# Substitutions in a minibinder against a Rhizobium Immunity protein 35 domain

The target was an Immunity protein 35 domain-containing protein from Rhizobium, possibly one domain of the full protein. Its binding site spanned helices, strands and loops.

Target sequence: MNTTKKLITLREAREIAISEAKGIIGEFLPKSGIGSILEDEYVENEDCWIFFRNRQTNIPVPNRTIVAHWAFAVSRSGEYLTVPDNYGDAKAIAVQLRRLSAYYKSHDFP

Starting binder, 85 residues: GVEEFKKKVAKALEFIAEELRKIENMDDEDGKKAILKILINLAGSLIFEAFTPARETKSEKDKKQYIEIIIALKELKAELKKLAQ

A model of the two together, with the target as the first chain:
Amino acid sequence: MNTTKKLITLREAREIAISEAKGIIGEFLPKSGIGSILEDEYVENEDCWIFFRNRQTNIPVPNRTIVAHWAFAVSRSGEYLTVPDNYGDAKAIAVQLRRLSAYYKSHDFP
Amino acid sequence: GVEEFKKKVAKALEFIAEELRKIENMDDEDGKKAILKILINLAGSLIFEAFTPARETKSEKDKKQYIEIIIALKELKAELKKLAQ
């Protein structure tokens, strides 16, 4: 079945999420260069992590309906996915994690 | 429900169409690829959002609509990736 896939570490997942987030919201980081593009806080289950944009990023109004509402999911096998941002909403996050597990389990090997 | 999701998809497609018009005349290839990356991620996020409702809905009418949207978004995502090459 799925016997050859290498699992990644939290550090590796965070690096993937940082790389993806830079391509999406990197221009909105403060020019002072202070802090990470992602919050230190993340959520996880057995199949994936979700990382959140640094809440101090200043995303201009024209872009708020698209990229401002994004968070950055990474599976344990390293598959990146842009997902809705449920930062601060524990119930929504729990539902999202369950849906991500279902998605990654069925999507990994079509 | 599916009608609310359809409105979200329509709004996203309008955004994608407008962004594609903007990059049509761009000389900055790195800038074009950055914009296309955003559009590809938008399509992918919507496919994900449709995945669970498409599987779990008991309405055959709604299920068909979610599946049609997923197929269209996958085709769009593939075309966007081709443009980003």

All structures here were predicted, and every binding outcome was computed from them, not measured.

The starting binder laid its second helix across the target's W70 and T82, reaching E20 at one end and R99 and Y103 at the other. Each variant was compared with its parent, the best design so far. All substitutions were in the binder.

## T52F

T52, in helix 2, rested against the target's R99. With phenylalanine introduced, the predicted verdict was impaired binding. F52 still met R99, but binder S45 lost its hydrogen bond to the target's T82 backbone, and binder F51 left target A102. The ring may have displaced the helix. The parent was kept.

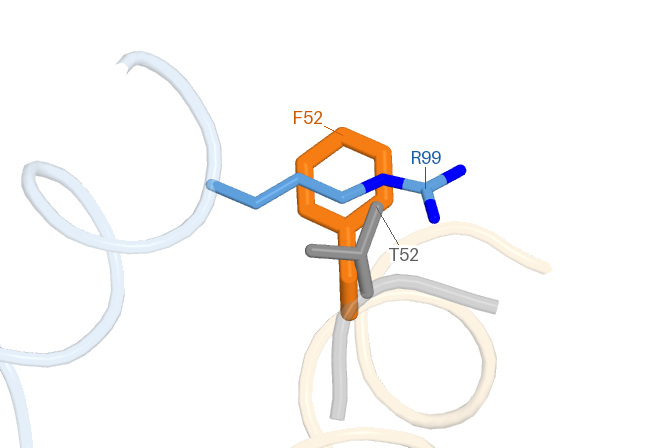
T52F beside target R99, with the old side chain gray, the new one orange and target residues blue. Only one of the repeated predictions is pictured each time, with dashes for its possible hydrogen bonds; the discussion ignores those that don't recur across predictions.

## K37N, N41Y and L42M

K37 formed a salt bridge with target E20, N41 hydrogen-bonded to target T82, and L42 touched target I66 and W70. Together these helix 2 substitutions strongly disfavored predicted binding. No reliable pose emerged, perhaps because two polar anchors were replaced at once.

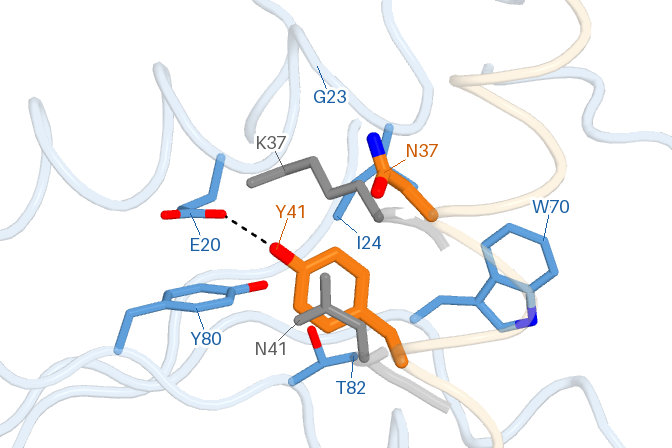
N41Y and K37N with target E20, I24, W70 and T82.

## F15Y, I38T and L42F

F15, in helix 1, touched target I66, I38 touched target W70, and L42 touched both. Modelled target engagement fell. The replacements kept those partners, but binder N41 left W70 and binder S45 lost its hydrogen bond, suggesting that the reshaped hydrophobic patch fitted less well.

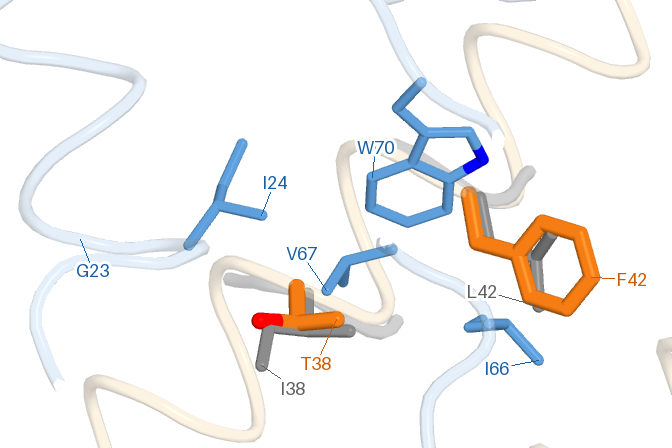
I38T and L42F with target I66, V67 and W70.

## F15Y, L42E and R55S

F15 and L42 covered the target's I66/W70 patch, while R55, late in helix 2, had no steady partner. Relative to the parent, this variant weakened the predicted association. Y15 only grazed target R64 and I66, E42 kept W70 alone, and S55 brushed target F109. A charge on a hydrophobic patch is a plausible cause, though it was not isolated.

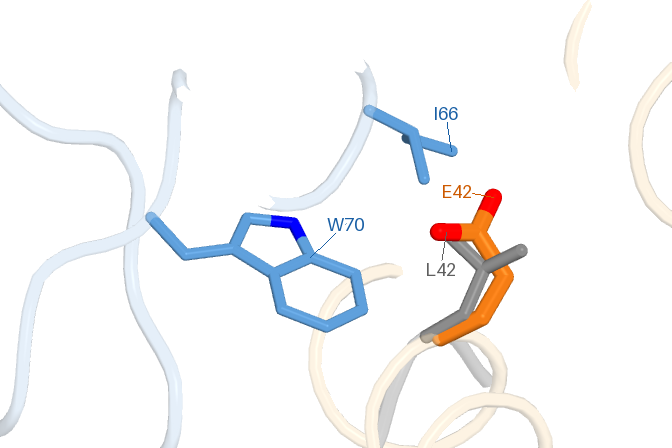
L42E with target I66 and W70.

## A34R

A34, in helix 2, had no lasting contact with the target. Arginine left the binder's predicted hold tighter, and this variant became the parent. R34 lay against target E27, where its length and positive charge probably suited the acidic side chain. Binder F51 gained target S106 and binder I67 gained target F109, although the S45 hydrogen bond was lost.

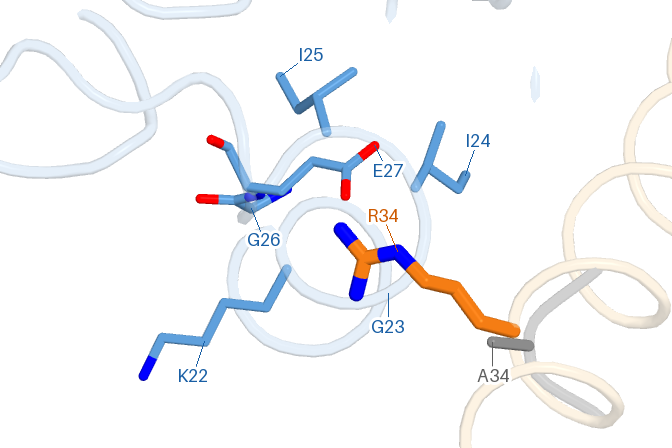
A34R with target G23, I24 and E27.

## R55Q

In the new parent, R55 leaned on target F109. With glutamine there, binding was predicted to suffer. Q55 found no steady partner, and binder I67 lost target P110. In this background, the shorter side chain may have given that target loop less support.

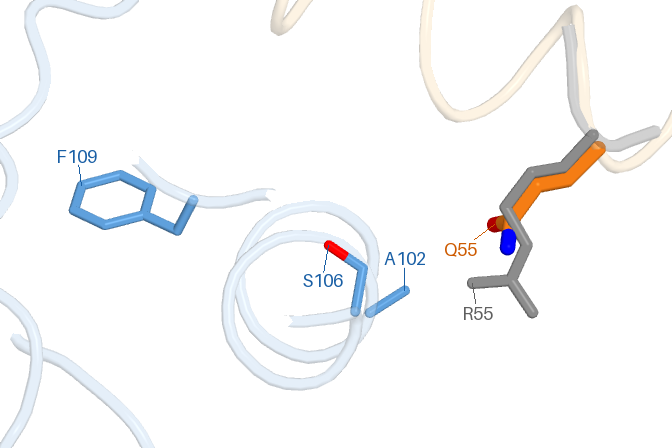
R55Q with target A102, S106 and F109.

## R55Y

Tyrosine next replaced the same arginine beside target F109. The substitution disfavored modelled binding. Y55 still touched F109, but binder R34, I67 and I70 lost target E27, F109 and P110, respectively. Keeping the local contact was apparently not enough to preserve the wider interface.

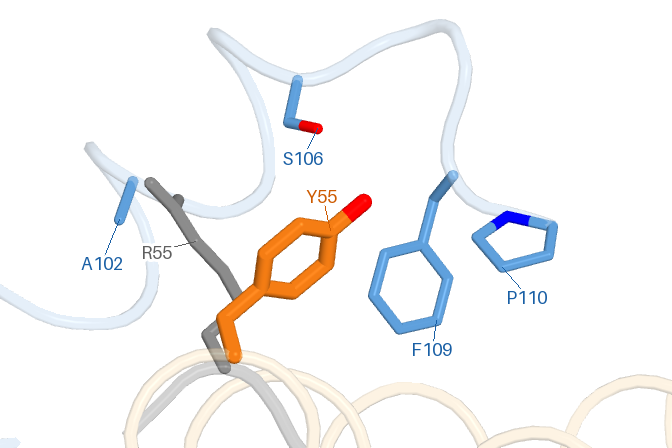
R55Y with target S106, F109 and P110.

## E19L, R55K and K58S

R55 touched target F109, whereas E19 in helix 1 and K58 in a loop had no steady partners. The computed effect was reduced engagement. K55 only brushed target S106, and L19 and S58 stayed clear. Binder S45 regained its hydrogen bond, but I67 and I70 in helix 3 lost target F109 and P110, which may have mattered more.

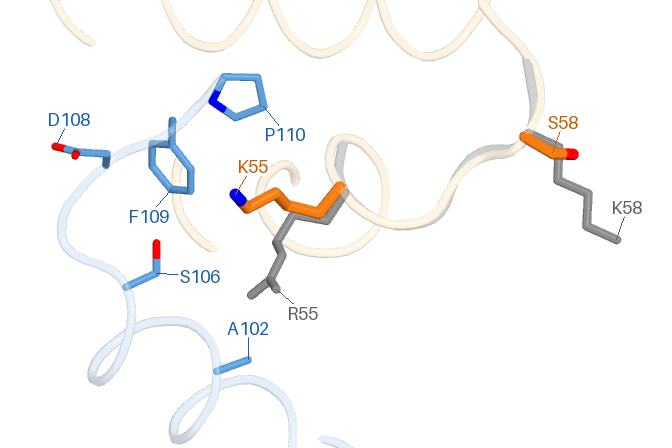
R55K and K58S with target S106, F109 and P110.

## T52Y

T52 still lay against target R99. Relative to the parent, tyrosine weakened the predicted association. Y52 kept R99, but binder R34 left target E27 and binder I67 left target F109. As with phenylalanine, a ring here seemed to cost contacts elsewhere.

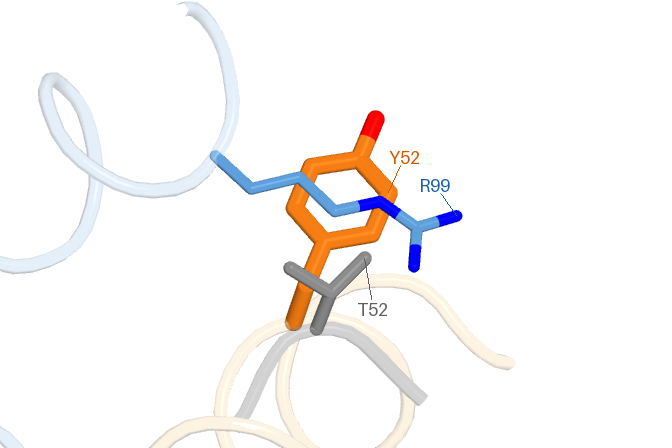
T52Y with target R99.

## K74F

K74, in helix 3, skimmed the target from H107 to P110. Phenylalanine left the modelled hold looser. F74 made no steady contact, binder R55 and I67 both lost target F109, and binder R34 lost target E27. A flexible positive side chain may better suit a stretch containing the target's D108.

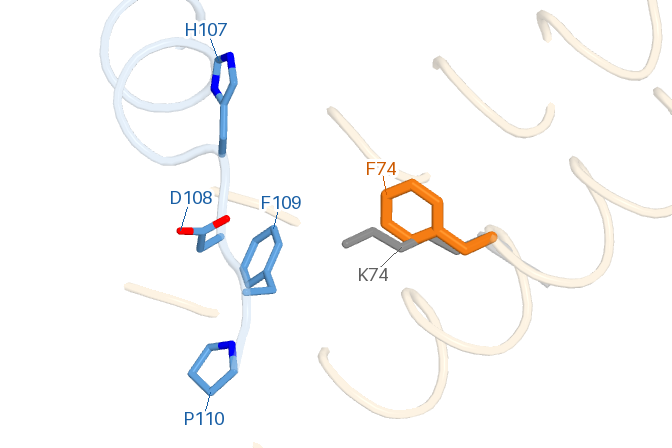
K74F with target H107, D108, F109 and P110.

## F51W

F51, in helix 2, nestled among target A102, Y103, S106 and F109. With tryptophan introduced, the prediction was impaired binding. W51 kept all but A102, and binder I70 lost target P110. The larger ring probably sat less snugly.

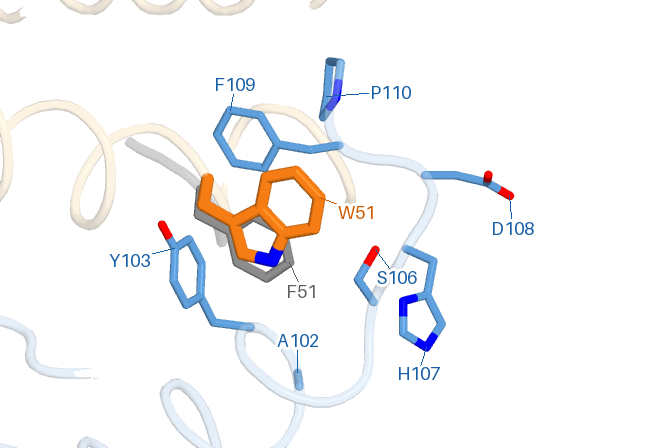
F51W with target A102, Y103, S106 and F109.

## I35Y, I38M and G44F

Along helix 2, I35 had no steady partner, I38 touched target V67 and W70, and G44 grazed target L81. This combination strongly disfavored predicted binding. The binder could not be placed with confidence. Added bulk may have obstructed the helix, but no single substitution can be blamed.

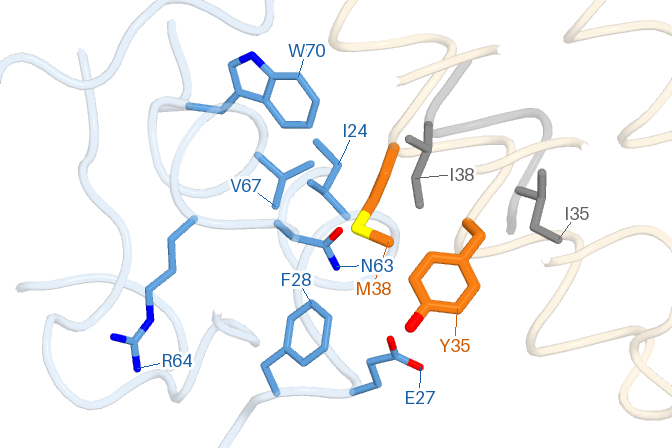
I38M and I35Y with target I24, E27, V67 and W70.

## F15V, K37L and L42M

F15 touched target I66, K37 paired with target E20, and L42 met target W70. Predicted engagement dropped sharply. V15 no longer reached I66, L37 touched only target G23, and M42 kept W70. Losing both a salt bridge and a hydrophobic contact was the likely cost.

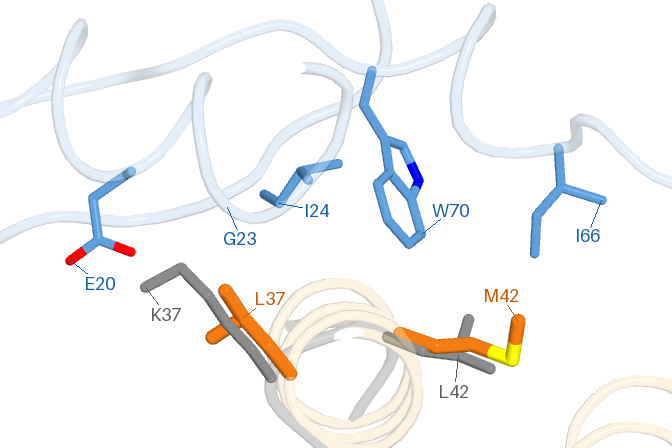
K37L and L42M with target E20, G23 and W70.

## N41L

N41 sat among target I24, W70 and T82, hydrogen-bonding to the last. Relative to the parent, leucine greatly weakened the predicted association. No dependable pose was found. Leucine is similar in size but its side chain cannot hydrogen-bond, which suggests that this position needs polarity.

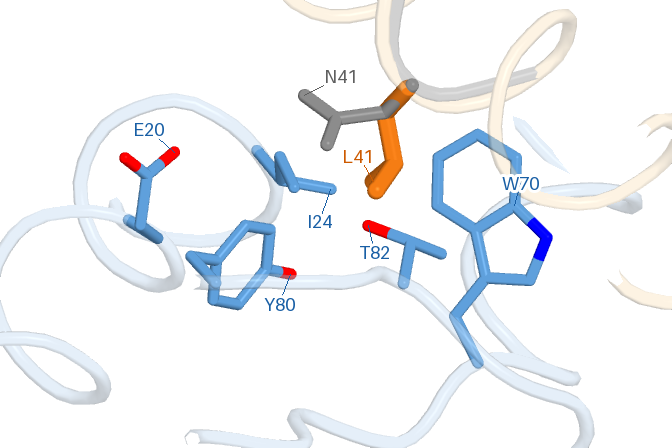
N41L, laid onto the parent's pose, with target I24, W70 and T82.

## T52V, P53Q and R55K

T52 touched target R99, P53 had no steady partner, and R55 touched target F109. These substitutions left the predicted hold tighter, and the variant, still carrying R34, became the parent. V52 kept R99, while Q53 and K55 made no lasting contacts. Binder E56 gained a salt bridge with R99, although R34 eased away from target E27. Valine preserves threonine's compact shape, and removing proline may have relaxed helix 2 and positioned E56, but their contributions were not separated.

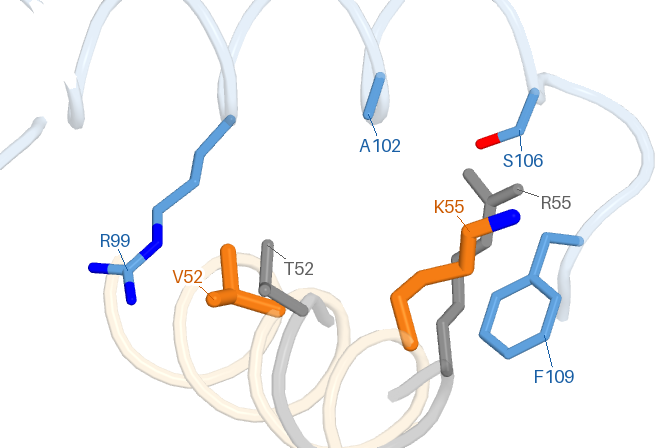
R55K and T52V with target R99, S106 and F109.

## F15V, S45Y and K74E

F15 touched target I66, S45 touched target T82, and K74 grazed target F109 and P110. With all three replaced, the computed verdict was impairment. Y45 spread across target W70, T82, V83 and P84, but V15 and E74 had no steady partners. Those losses may have outweighed any benefit, or the tyrosine itself may have fitted poorly.

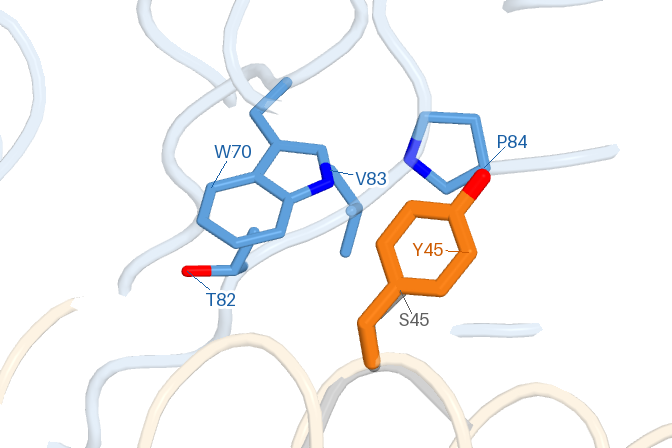
S45Y with target W70, T82, V83 and P84.

## E56Q

E56, in helix 2, formed the salt bridge with target R99. Glutamine strongly disfavored predicted binding. Q56 made only glancing contact with R99. Because glutamine keeps roughly the same shape, the negative charge was probably what mattered.

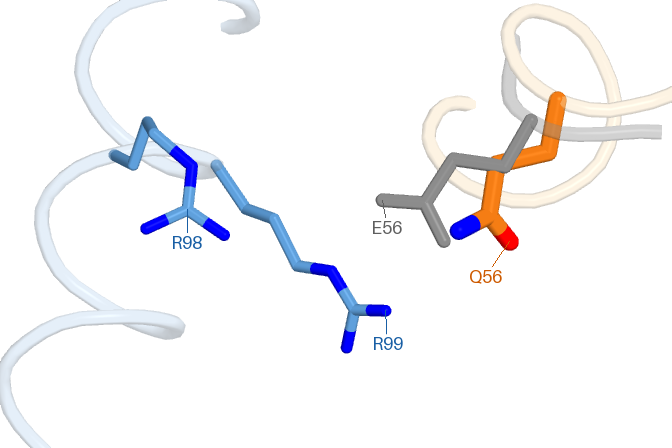
E56Q with target R98 and R99.

## R34N, V52E and I67N

R34 brushed target G23 and E27, V52 touched target R99, and I67 touched target F109. Modelled engagement fell far below the parent's. No credible pose remained to explain why, though two hydrophobic contact residues had become polar or charged.

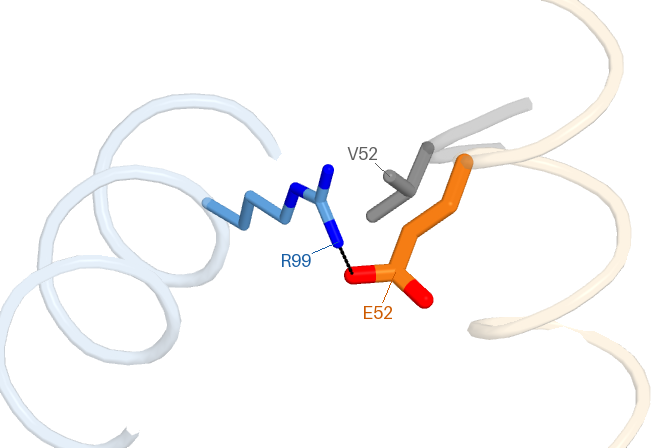
V52E with target R99.

## R34V, Q53P and K55R

R34 lightly touched target G23 and E27, while Q53 and K55 had no steady partners. Relative to the parent, this variant greatly weakened the predicted association. V34 grazed G23 and R55 hydrogen-bonded to target S106, but binder N41 lost target I24 and the E56 salt bridge disappeared. This fits the idea that proline misplaces E56, without proving it.

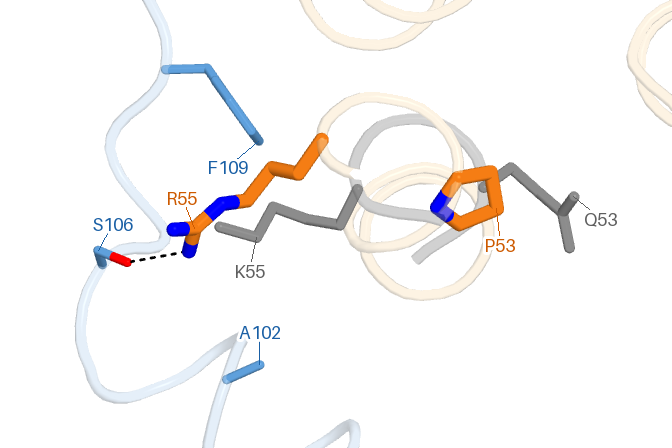
K55R and Q53P with target A102, S106 and F109.

## The final design

The best design carried A34R, T52V, P53Q and R55K. It was predicted to bind far better than the start, with moderate confidence in the modelled interface.

Final sequence: GVEEFKKKVAKALEFIAEELRKIENMDDEDGKKRILKILINLAGSLIFEAFVQAKETKSEKDKKQYIEIIIALKELKAELKKLAQ

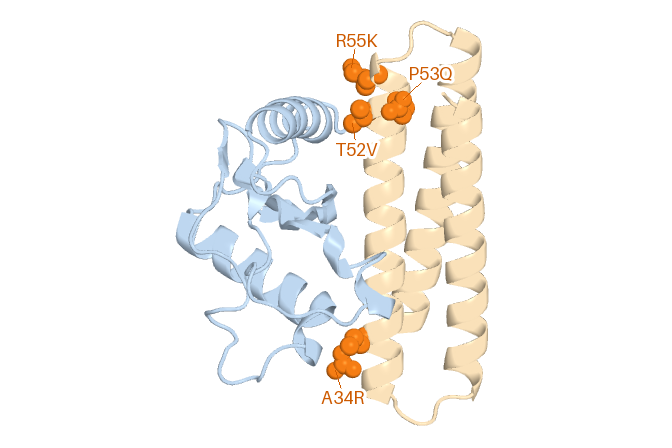
The final complex, with the target pale blue, the binder pale orange and side chains that differ from the start as orange spheres.

## What this target wants from a binder

The predictions favor a helix with three polar anchors: K37 for target E20, N41 for target T82 and E56 for target R99. Single substitutions support N41 and E56, whereas K37 was only changed in combination.

Around these anchors, they favor hydrophobic side chains. Binder F15, I38 and L42 covered target I66, V67 and W70, while binder F51 and I67 met target F109. Binder F48, never varied, lay against target L81, V83, R99, L100 and Y103. Arginine was favored at binder position 34, as was compact valine at 52 in combination with Q53 and K55.

The predictions argue against aromatic rings at binder positions 52, 55 and 74, a larger ring at 51, and removing the hydrogen bond at 41 or the negative charge at 56.